The target was a UBA domain-containing protein from Candidatus Dojkabacteria.

Target sequence: MDPKTEFESLKQELIDLGFTQEKLDELLLLGTEEILDIAITSLEQSEDDTALEELANMLQTPPTTQEEAAEKMNKVFTTAYGDNAETKKLELLNQYLKDTIEMTKKSKDLLDRYSQEDPTAIAAIQSNIDDPDAQKIQASLTE

Starting nanobody binder, numbered sequentially along the chain: QVQLQESGGGLVQAGGSLRLSCAASGNIFSRINMGWYRQAPGKEREFVAAIGSFGATRYADSVKGRFTISRDNAKNTVYLQMNSLKPEDTAVYYCASRRNRYWGQGTQVTVSS

Structure prediction before any mutation:
């Protein structure tokens, strides 16, 4: 499936799962920070000092508009991935949305079975209340 | 190397406020996603708040609405404004860089009842 077509399909699937437009926009903002972090990790591994210096200077000034944010994002991805920048950006966003869809479906199924007093669902929810894995997505965005 | 230095901790009564600061130096890529973690005695270190280079913020549910993370990029400093403090907020607070490669030494926050 073409990455742009997949992106639109995944957004519609989140809407069908009950995301409001506001929640979808919030999710995409968080996804944008995550994929930016992935691209920068790739650049650190390349050790291209000239490209790193230019990007570091650009990133010291945060964007004040969505257009400026998109421009800076594109610059990071072009530096990290070259001619594959747009495709890589969409692939990473699509994976972020797929992961969110999977987590949403699992949570809905678990809560639905919990409301029907399914013993395995009750045990799973109780074991996850203090589970550090529930915070892994948050930690990966701060690492 | 990146160095992170926390400040602003102390003793405060419940309902009070504190502002923590984290001054960062070194590699800018290690400072792109900065965050705060905390560790109470006998507990594992837990996530508190994070801010990305484009300003997106995230909070642990236990602090949402009471704590605010912010950044001053000109000063390479990240702040944690903590309002409506509770005894359960008592911990050593750590500033951390992306992927937890670098940590500060921590600053003690003690909230008395």
């Amino acid at each position: 499936m073409d990455p742009k077509t997949e992106f639109e399909s995944l957004k519609q699937e989140l809407i069908d799962l009950g995301f409001t437009q506001e929640k979808l926009d919030e999710l995409l903002l968080l996804g944008t920070e995550e994929i930016l972090d992935i691209a920068i990790t790739s650049l650190e591994q390349s050790e291209d000092d000239t490209a790193l210096e230019e990007l570091a200077n650009m990133l010291q000034t945060p964007p004040t508009t969505q257009e400026e944010a998109a421009e800076k994002m594109n610059k990071v991805f072009t530096t990290a991935y070259g001619d594959n920048a747009e495709t890589k950006k969409l692939e990473l966003l699509n994976q972020y949305l797929k992961d969110t869809i999977e987590m949403t479906k699992k949570s809905k199924d678990l809560l639905d079975r919990y409301s029907q007093e399914d013993p395995t669902a009750i045990a799973a929810i109780q074991s996850n209340i203090d589970d550090p894995d529930a915070q892994k997505i948050q930690a990966s965005l701060t690492e | 190397q990146v160095q992170l230095q926390e400040s602003g901790g102390g003793l405060v009564q419940a309902g009070g406020s504190l502002r923590l600061s984290c001054a960062a130096s070194g590699n800018i890529f290690s400072r792109i996603n900065m965050g705060w973690y905390r560790q109470a005695p006998g507990k594992e270190r837990e996530f508190v708040a994070a801010i990305g280079s484009f300003g997106a913020t995230r909070y642990a549910d236990s602090v949402k609405g009471r704590f605010t993370i912010s950044r001053d990029n000109a000063k390479n400093t990240v702040y944690l404004q903590m309002n409506s403090l509770k005894p359960e907020d008592t911990a050593v607070y750590y500033c951390a860089s992306r992927r937890n490669r670098y940590w500060g030494q921590g600053t003690q926050v003690t909230v008395s009842s």

All structures and effects on binding described here were computed, not measured.

The first mutant combined G52D in the binder's CDR2 with R101Q in CDR3. What it did to predicted binding, relative to the starting design, was reduce it. G52 had only grazed the target's E33, while R101 had formed a salt bridge with the target's E44. The mutant could not be placed reliably on the target. An acid beside E33 and the loss of a charge pair were both plausible causes, but this mutant could not separate them. The starting design remained the baseline.

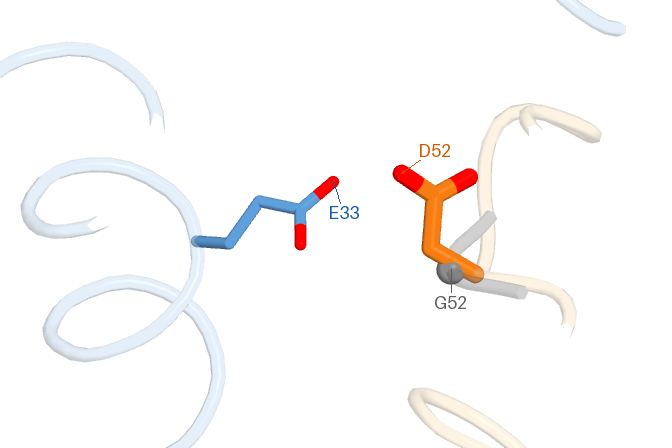
G52D near the target's E33, with the old side chain in gray, the new one in orange and target residues in blue. Dashes in these pictures mark polar contacts in a single prediction; only those that persist from model to model count as bonds in the text.

S97A, in CDR3, left the nanobody about an equally good binder in the predictions. Neither serine nor alanine touched the target consistently, so the hydroxyl seemed to matter little. The neighboring R98 added a hydrogen bond to the backbone of the target's D37, with no evident benefit. The change was not kept.

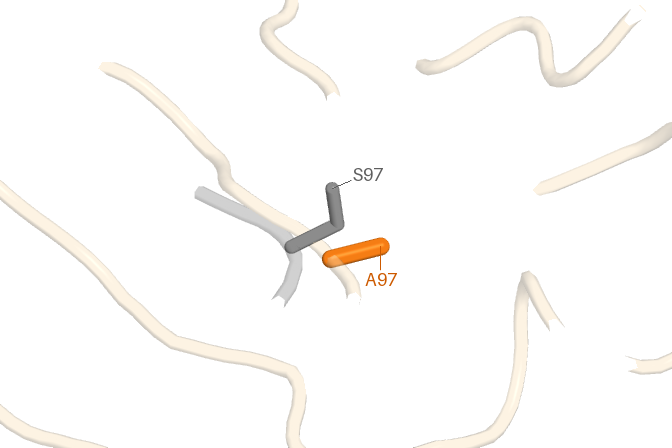
S97A, with no target residue close enough to be drawn.

Predicted binding by the A56T mutant surpassed that of the baseline. In CDR2, A56 had rested against the target's L29 and E33 and made a backbone hydrogen bond to E33. Threonine gave up L29 but kept its hold on E33 and added a side-chain hydrogen bond to it. A hydroxyl is a good partner for a carboxylate, which probably explained some of the gain. In CDR1, F29 and I32 also reached the target's L59, although I32 lost its contact with I40. This mutant became the baseline.

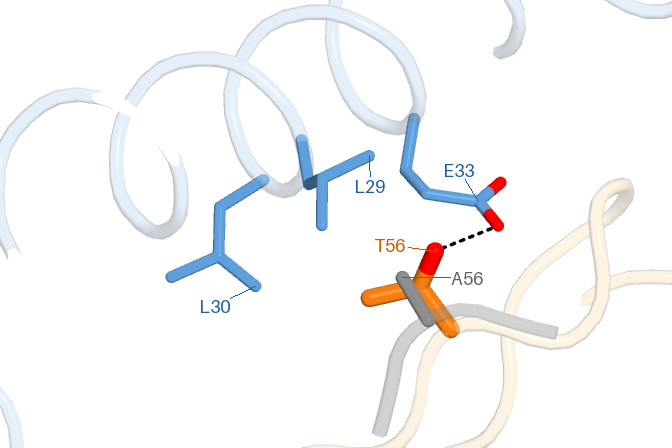
A56T beside the target's L29, L30 and E33.

In silico, G52S lowered affinity for the target sharply. In place of glycine's faint contact with the target's E33, there was no dependable bound structure to inspect. Serine is a small addition, but glycine permits backbone shapes that other residues disfavor, so the change may have disturbed CDR2. Glycine stayed.

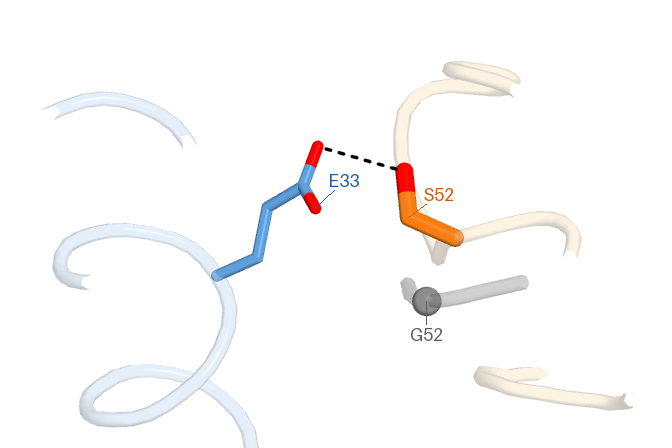
G52S next to the target's E33.

What G52H did to computed binding was reduce it. Histidine put a polar ring where glycine had just brushed the target's E33, and the model found no convincing arrangement of the complex. The contacts therefore offered no explanation, and the baseline stood.

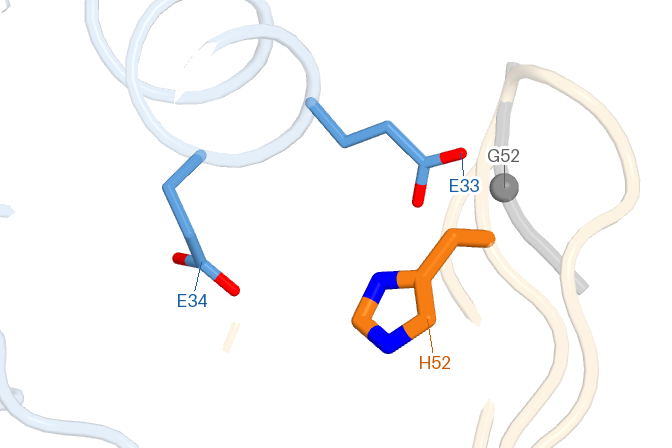
G52H with the target's E33 and E34.

S53R, in CDR2, left the nanobody a much weaker predicted binder. S53 had made a backbone hydrogen bond to the target's E33 and lain against its L36, whereas the mutant had no trustworthy placement. A positive charge might look attractive on so acidic a target, but the local surface around L36 was largely hydrophobic and may have been a poor home for a guanidinium group. The change was dropped.

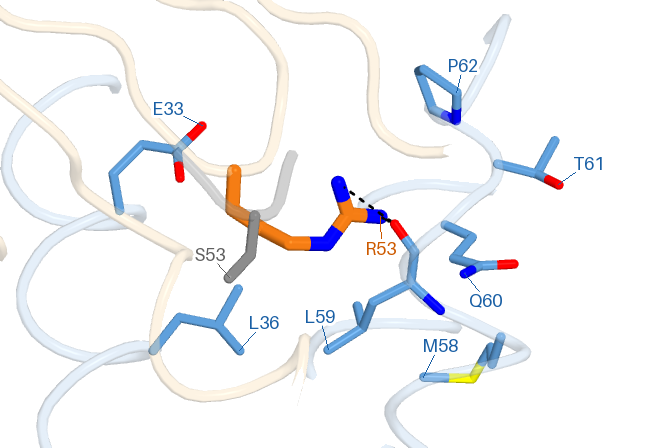
S53R among the target's E33, L36 and M58 through P62.

Predicted binding by a mutant adding only G52D trailed that of the baseline by a wide margin. Again the bound structure was uncertain. With R101 intact, this showed that the aspartate alone was enough to do damage, at least alongside T56. Repulsion from the target's E33 was a reasonable inference, though the losses with serine and histidine suggested that charge was not the whole story. The baseline was unchanged.

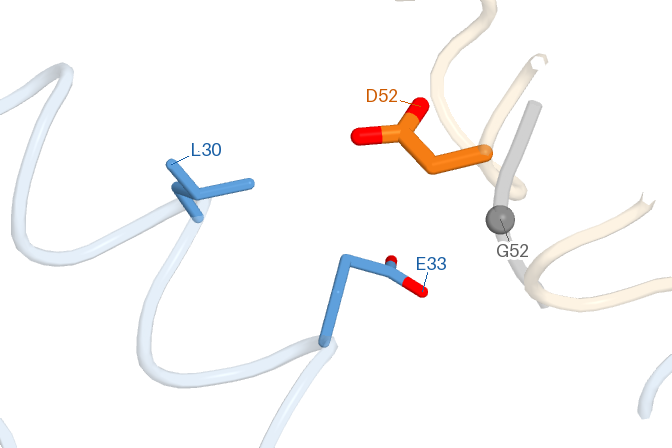
G52D beside the target's L30 and E33.

In silico, F54K together with T56S greatly lowered affinity. The binder's F54 had nestled among the target's T32, L36, L59, P63, A69, K72 and M73, and T56 had hydrogen-bonded to E33. No reliable complex emerged for the mutant. Lysine would bring a charge into a mostly nonpolar pocket, close to the target's K72, while serine would keep threonine's hydroxyl but lose its methyl group. Lysine was the likelier culprit, but neither change was tested alone, and neither was kept.

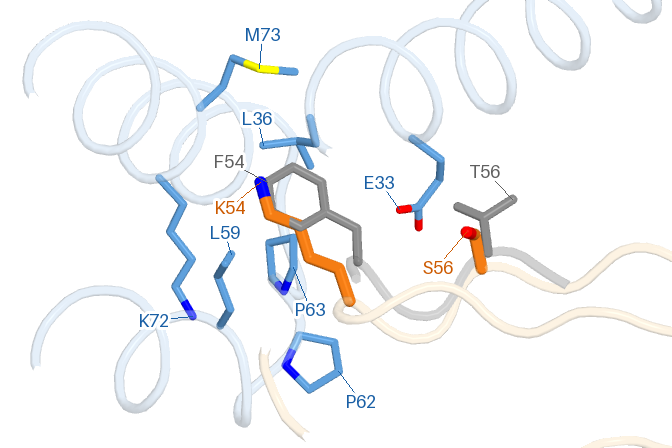
F54K and T56S laid onto the earlier design's pose, with the target's E33, L36, L59, P62, P63, K72 and M73.

What the pair F54L and R98N did to predicted binding was essentially nothing. Leucine kept the backbone hydrogen bond to the target's E33 and the contacts with L36 and P63, but no longer reached deeper residues such as A69 and M73. In CDR3, asparagine still hydrogen-bonded to the target's T41 but lacked arginine's salt bridges to D37 and E44. The binder also shifted on the target. The contacts did not explain why such losses cost so little, but neither the ring nor this arginine appeared indispensable. The baseline was retained.

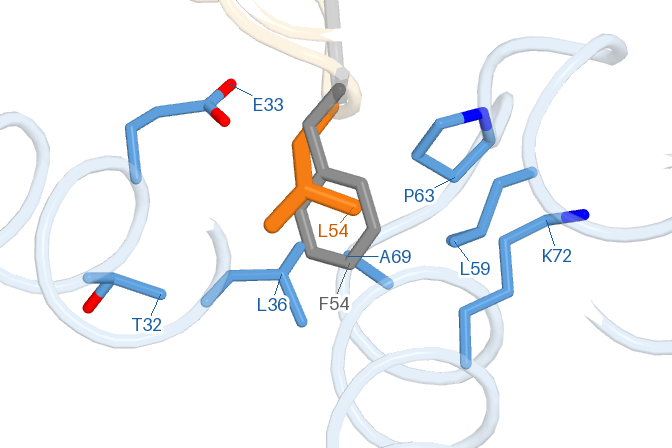
F54L among the target's T32, E33, L36, L59, P63, A69 and K72.

F29L with T56K left the nanobody a far weaker binder in the model. In CDR1, F29 had covered a broad patch formed by the target's I40, E44, L52, L55, A56 and L59, which leucine might have filled less well. Lysine at the binder's position 56 could in principle pair with the target's E33, but it replaced a short hydrogen-bonding group with a long, flexible one. The complex was too uncertain to show what either did, and both were discarded.

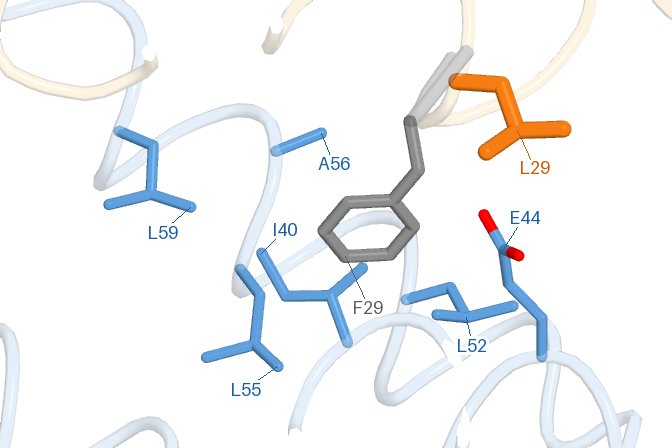
F29L facing the target's I40, E44, L52, L55, A56 and L59.

Predicted binding by the T56N mutant fell far behind that of the baseline. Threonine had engaged the target's E33 through both backbone and side chain, while the asparagine mutant yielded no credible placement. Asparagine can donate hydrogen bonds too, so the position seemed to depend on threonine's compact, branched shape as well as its polarity. T56 stayed.

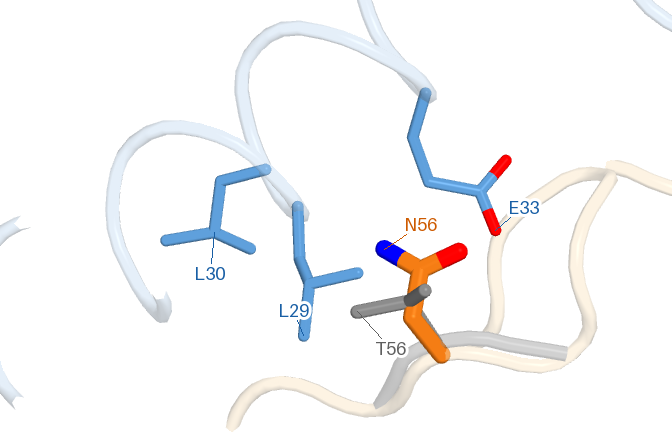
T56N laid onto the earlier design's pose, near the target's L29, L30 and E33.

In silico, G52F combined with S53Y raised affinity substantially. Where glycine had hardly met the target, F52 lay against its L30 and E33. Y53 preserved serine's contacts with E33 and L36, extended to the target's L59, P63 and K72, and hydrogen-bonded to the backbone of L59. A few contacts elsewhere were lost, including the hydrogen bond from the binder's N33 to the target's D37. The rings probably helped by burying nonpolar surface, with tyrosine's hydroxyl finding a polar partner, though the credit could not be divided. Position 52 evidently had room for a large residue, at least beside Y53. Both changes entered the baseline.

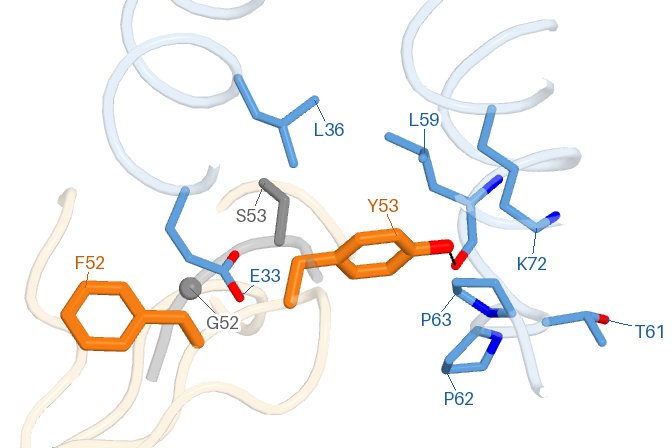
S53Y and G52F, with the target's E33, L36, L59, T61, P62, P63 and K72.

What T57I did to predicted binding was improve it. Neither threonine nor isoleucine at this CDR2 position made lasting contact with the target, so any effect was presumably indirect. In CDR1, N27 reached the target's A56, I32 regained I40, and N33 recovered its hydrogen bond to D37. Meanwhile the binder's R99 lost a salt bridge to D37. Isoleucine may have subtly altered how the loops sat, but the contacts did not establish a mechanism. It was carried into the baseline.

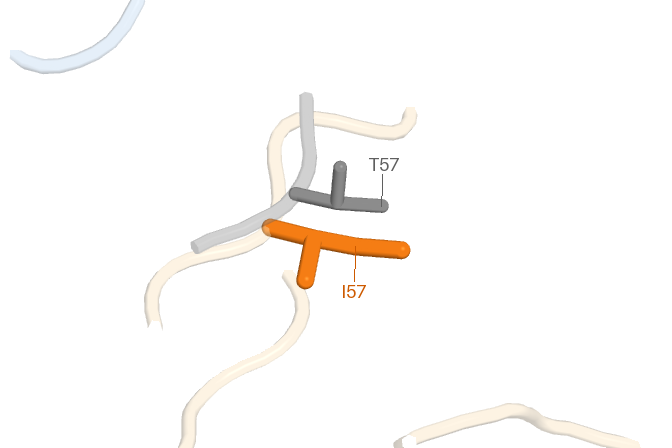
T57I, with no target residue near enough to be drawn.

Y53W left the nanobody a much weaker binder by prediction. Tryptophan kept the backbone hydrogen bond to the target's E33 and still touched L36 and L59, but it traded P63 for P62 and lost tyrosine's hydrogen bond to the L59 backbone. The binder shifted, and its framework residue F47 came away from the target's P132. The bulkier ring, with no hydroxyl at its tip, seemed to fit poorly, so aromatic character alone was not enough. Tyrosine was retained.

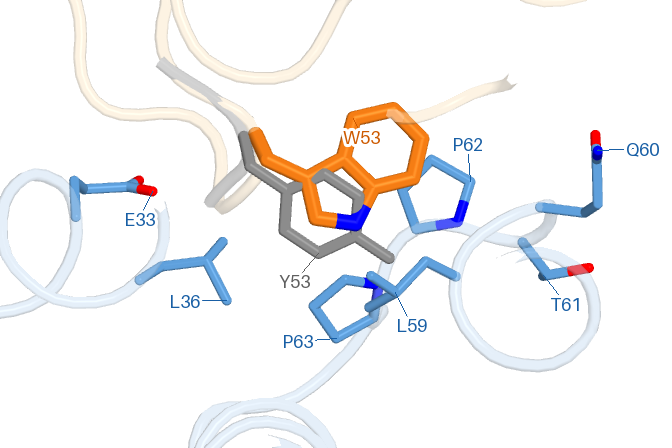
Y53W among the target's E33, L36 and L59 through P63.

Computed binding by the I32S mutant trailed that of the baseline badly. The binder's I32 had leaned on the target's D37 and I40, whereas serine made no persistent contact. The binder's N27 also lost the target's A56, and N33 lost its hydrogen bond to D37. Isoleucine probably both covered nonpolar surface and helped position the rest of CDR1, jobs that a small polar residue could not do. The change was rejected.

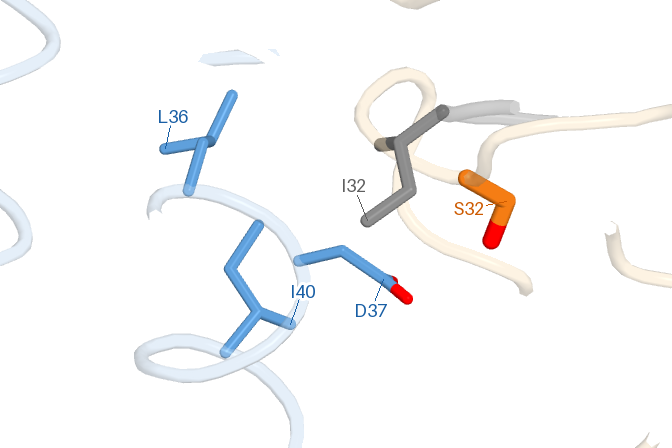
I32S opposite the target's L36, D37 and I40.

In silico, I32L together with R58N lowered affinity. Leucine only skimmed the target's I40 and L59, and the same N27 and N33 contacts disappeared as with serine. In CDR2, R58 had lain against the target's L30 and hydrogen-bonded to the backbone of P132, but the shorter asparagine merely brushed L30 and K136. New contacts from the binder's Y53 did not make up the difference. Altered branching at 32 or lost reach at 58 could each have been responsible, and the baseline stood.

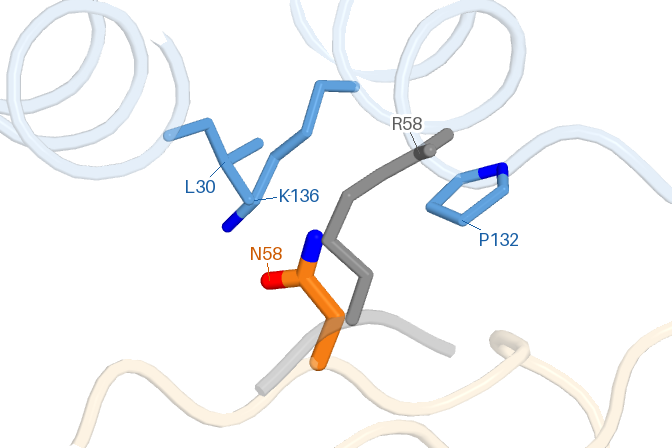
R58N near the target's L30, P132 and K136.

What Y53P did to predicted binding was reduce it severely. Proline still touched the target's L36 but lost L59, P63 and both of tyrosine's hydrogen bonds. It has no backbone NH to offer the target's E33, is too short to span the same surface, and may also have bent CDR2. These losses likely outweighed a few contacts gained elsewhere, and the change was not kept.

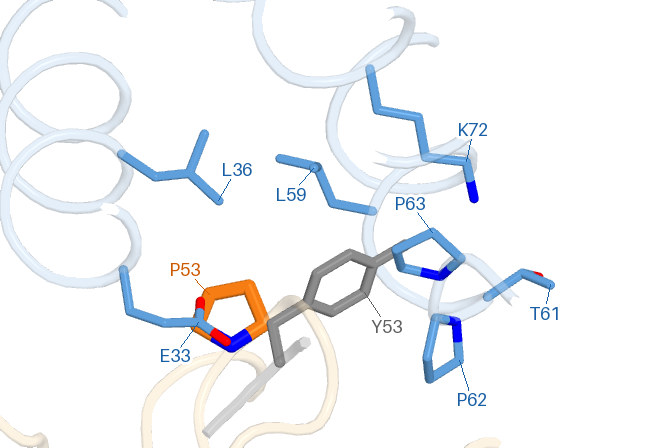
Y53P with the target's E33, L36, L59, T61, P62, P63 and K72.

The best design overall carried G52F, S53Y, A56T and T57I, all in CDR2. It was predicted to bind far better than the starting nanobody, and its interface was modelled with confidence.

Final binder sequence: QVQLQESGGGLVQAGGSLRLSCAASGNIFSRINMGWYRQAPGKEREFVAAIFYFGTIRYADSVKGRFTISRDNAKNTVYLQMNSLKPEDTAVYYCASRRNRYWGQGTQVTVSS

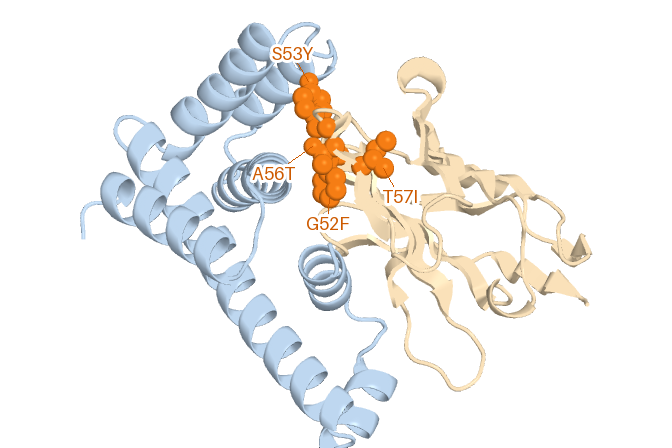
The whole final complex, with the target in pale blue, the binder in pale orange and the side chains that differ from the start as orange spheres.

The predictions favored a binder whose CDR2 surrounded the target's E33 with backbone hydrogen bonds from positions 53 to 56 and a threonine hydroxyl at 56. Around that polar center, they favored F52 against the target's L30 together with Y53 across L36, L59 and P63. Position 54 suited a hydrophobic residue, with phenylalanine reaching the target's A69 and M73, and isoleucine was preferred at 57 despite making no steady contact. In CDR1, the favored design kept F29 and I32 on the nonpolar surface around the target's I40, with the clearest evidence for I32. R58 reached the target's P132 backbone, and the CDR3 arginines met its acidic E34, D37 and E44, though none of these arginines was tested alone.

The predictions argued against aspartate, serine or histidine at binder position 52, arginine, tryptophan or proline at 53, asparagine at 56 and serine at 32. Lysine at 54 or 56 was also suspect, though seen only alongside other changes. Acidic as this target was, the predicted gains came from well-fitted nonpolar side chains and well-placed hydroxyls, and none came from added positive charge.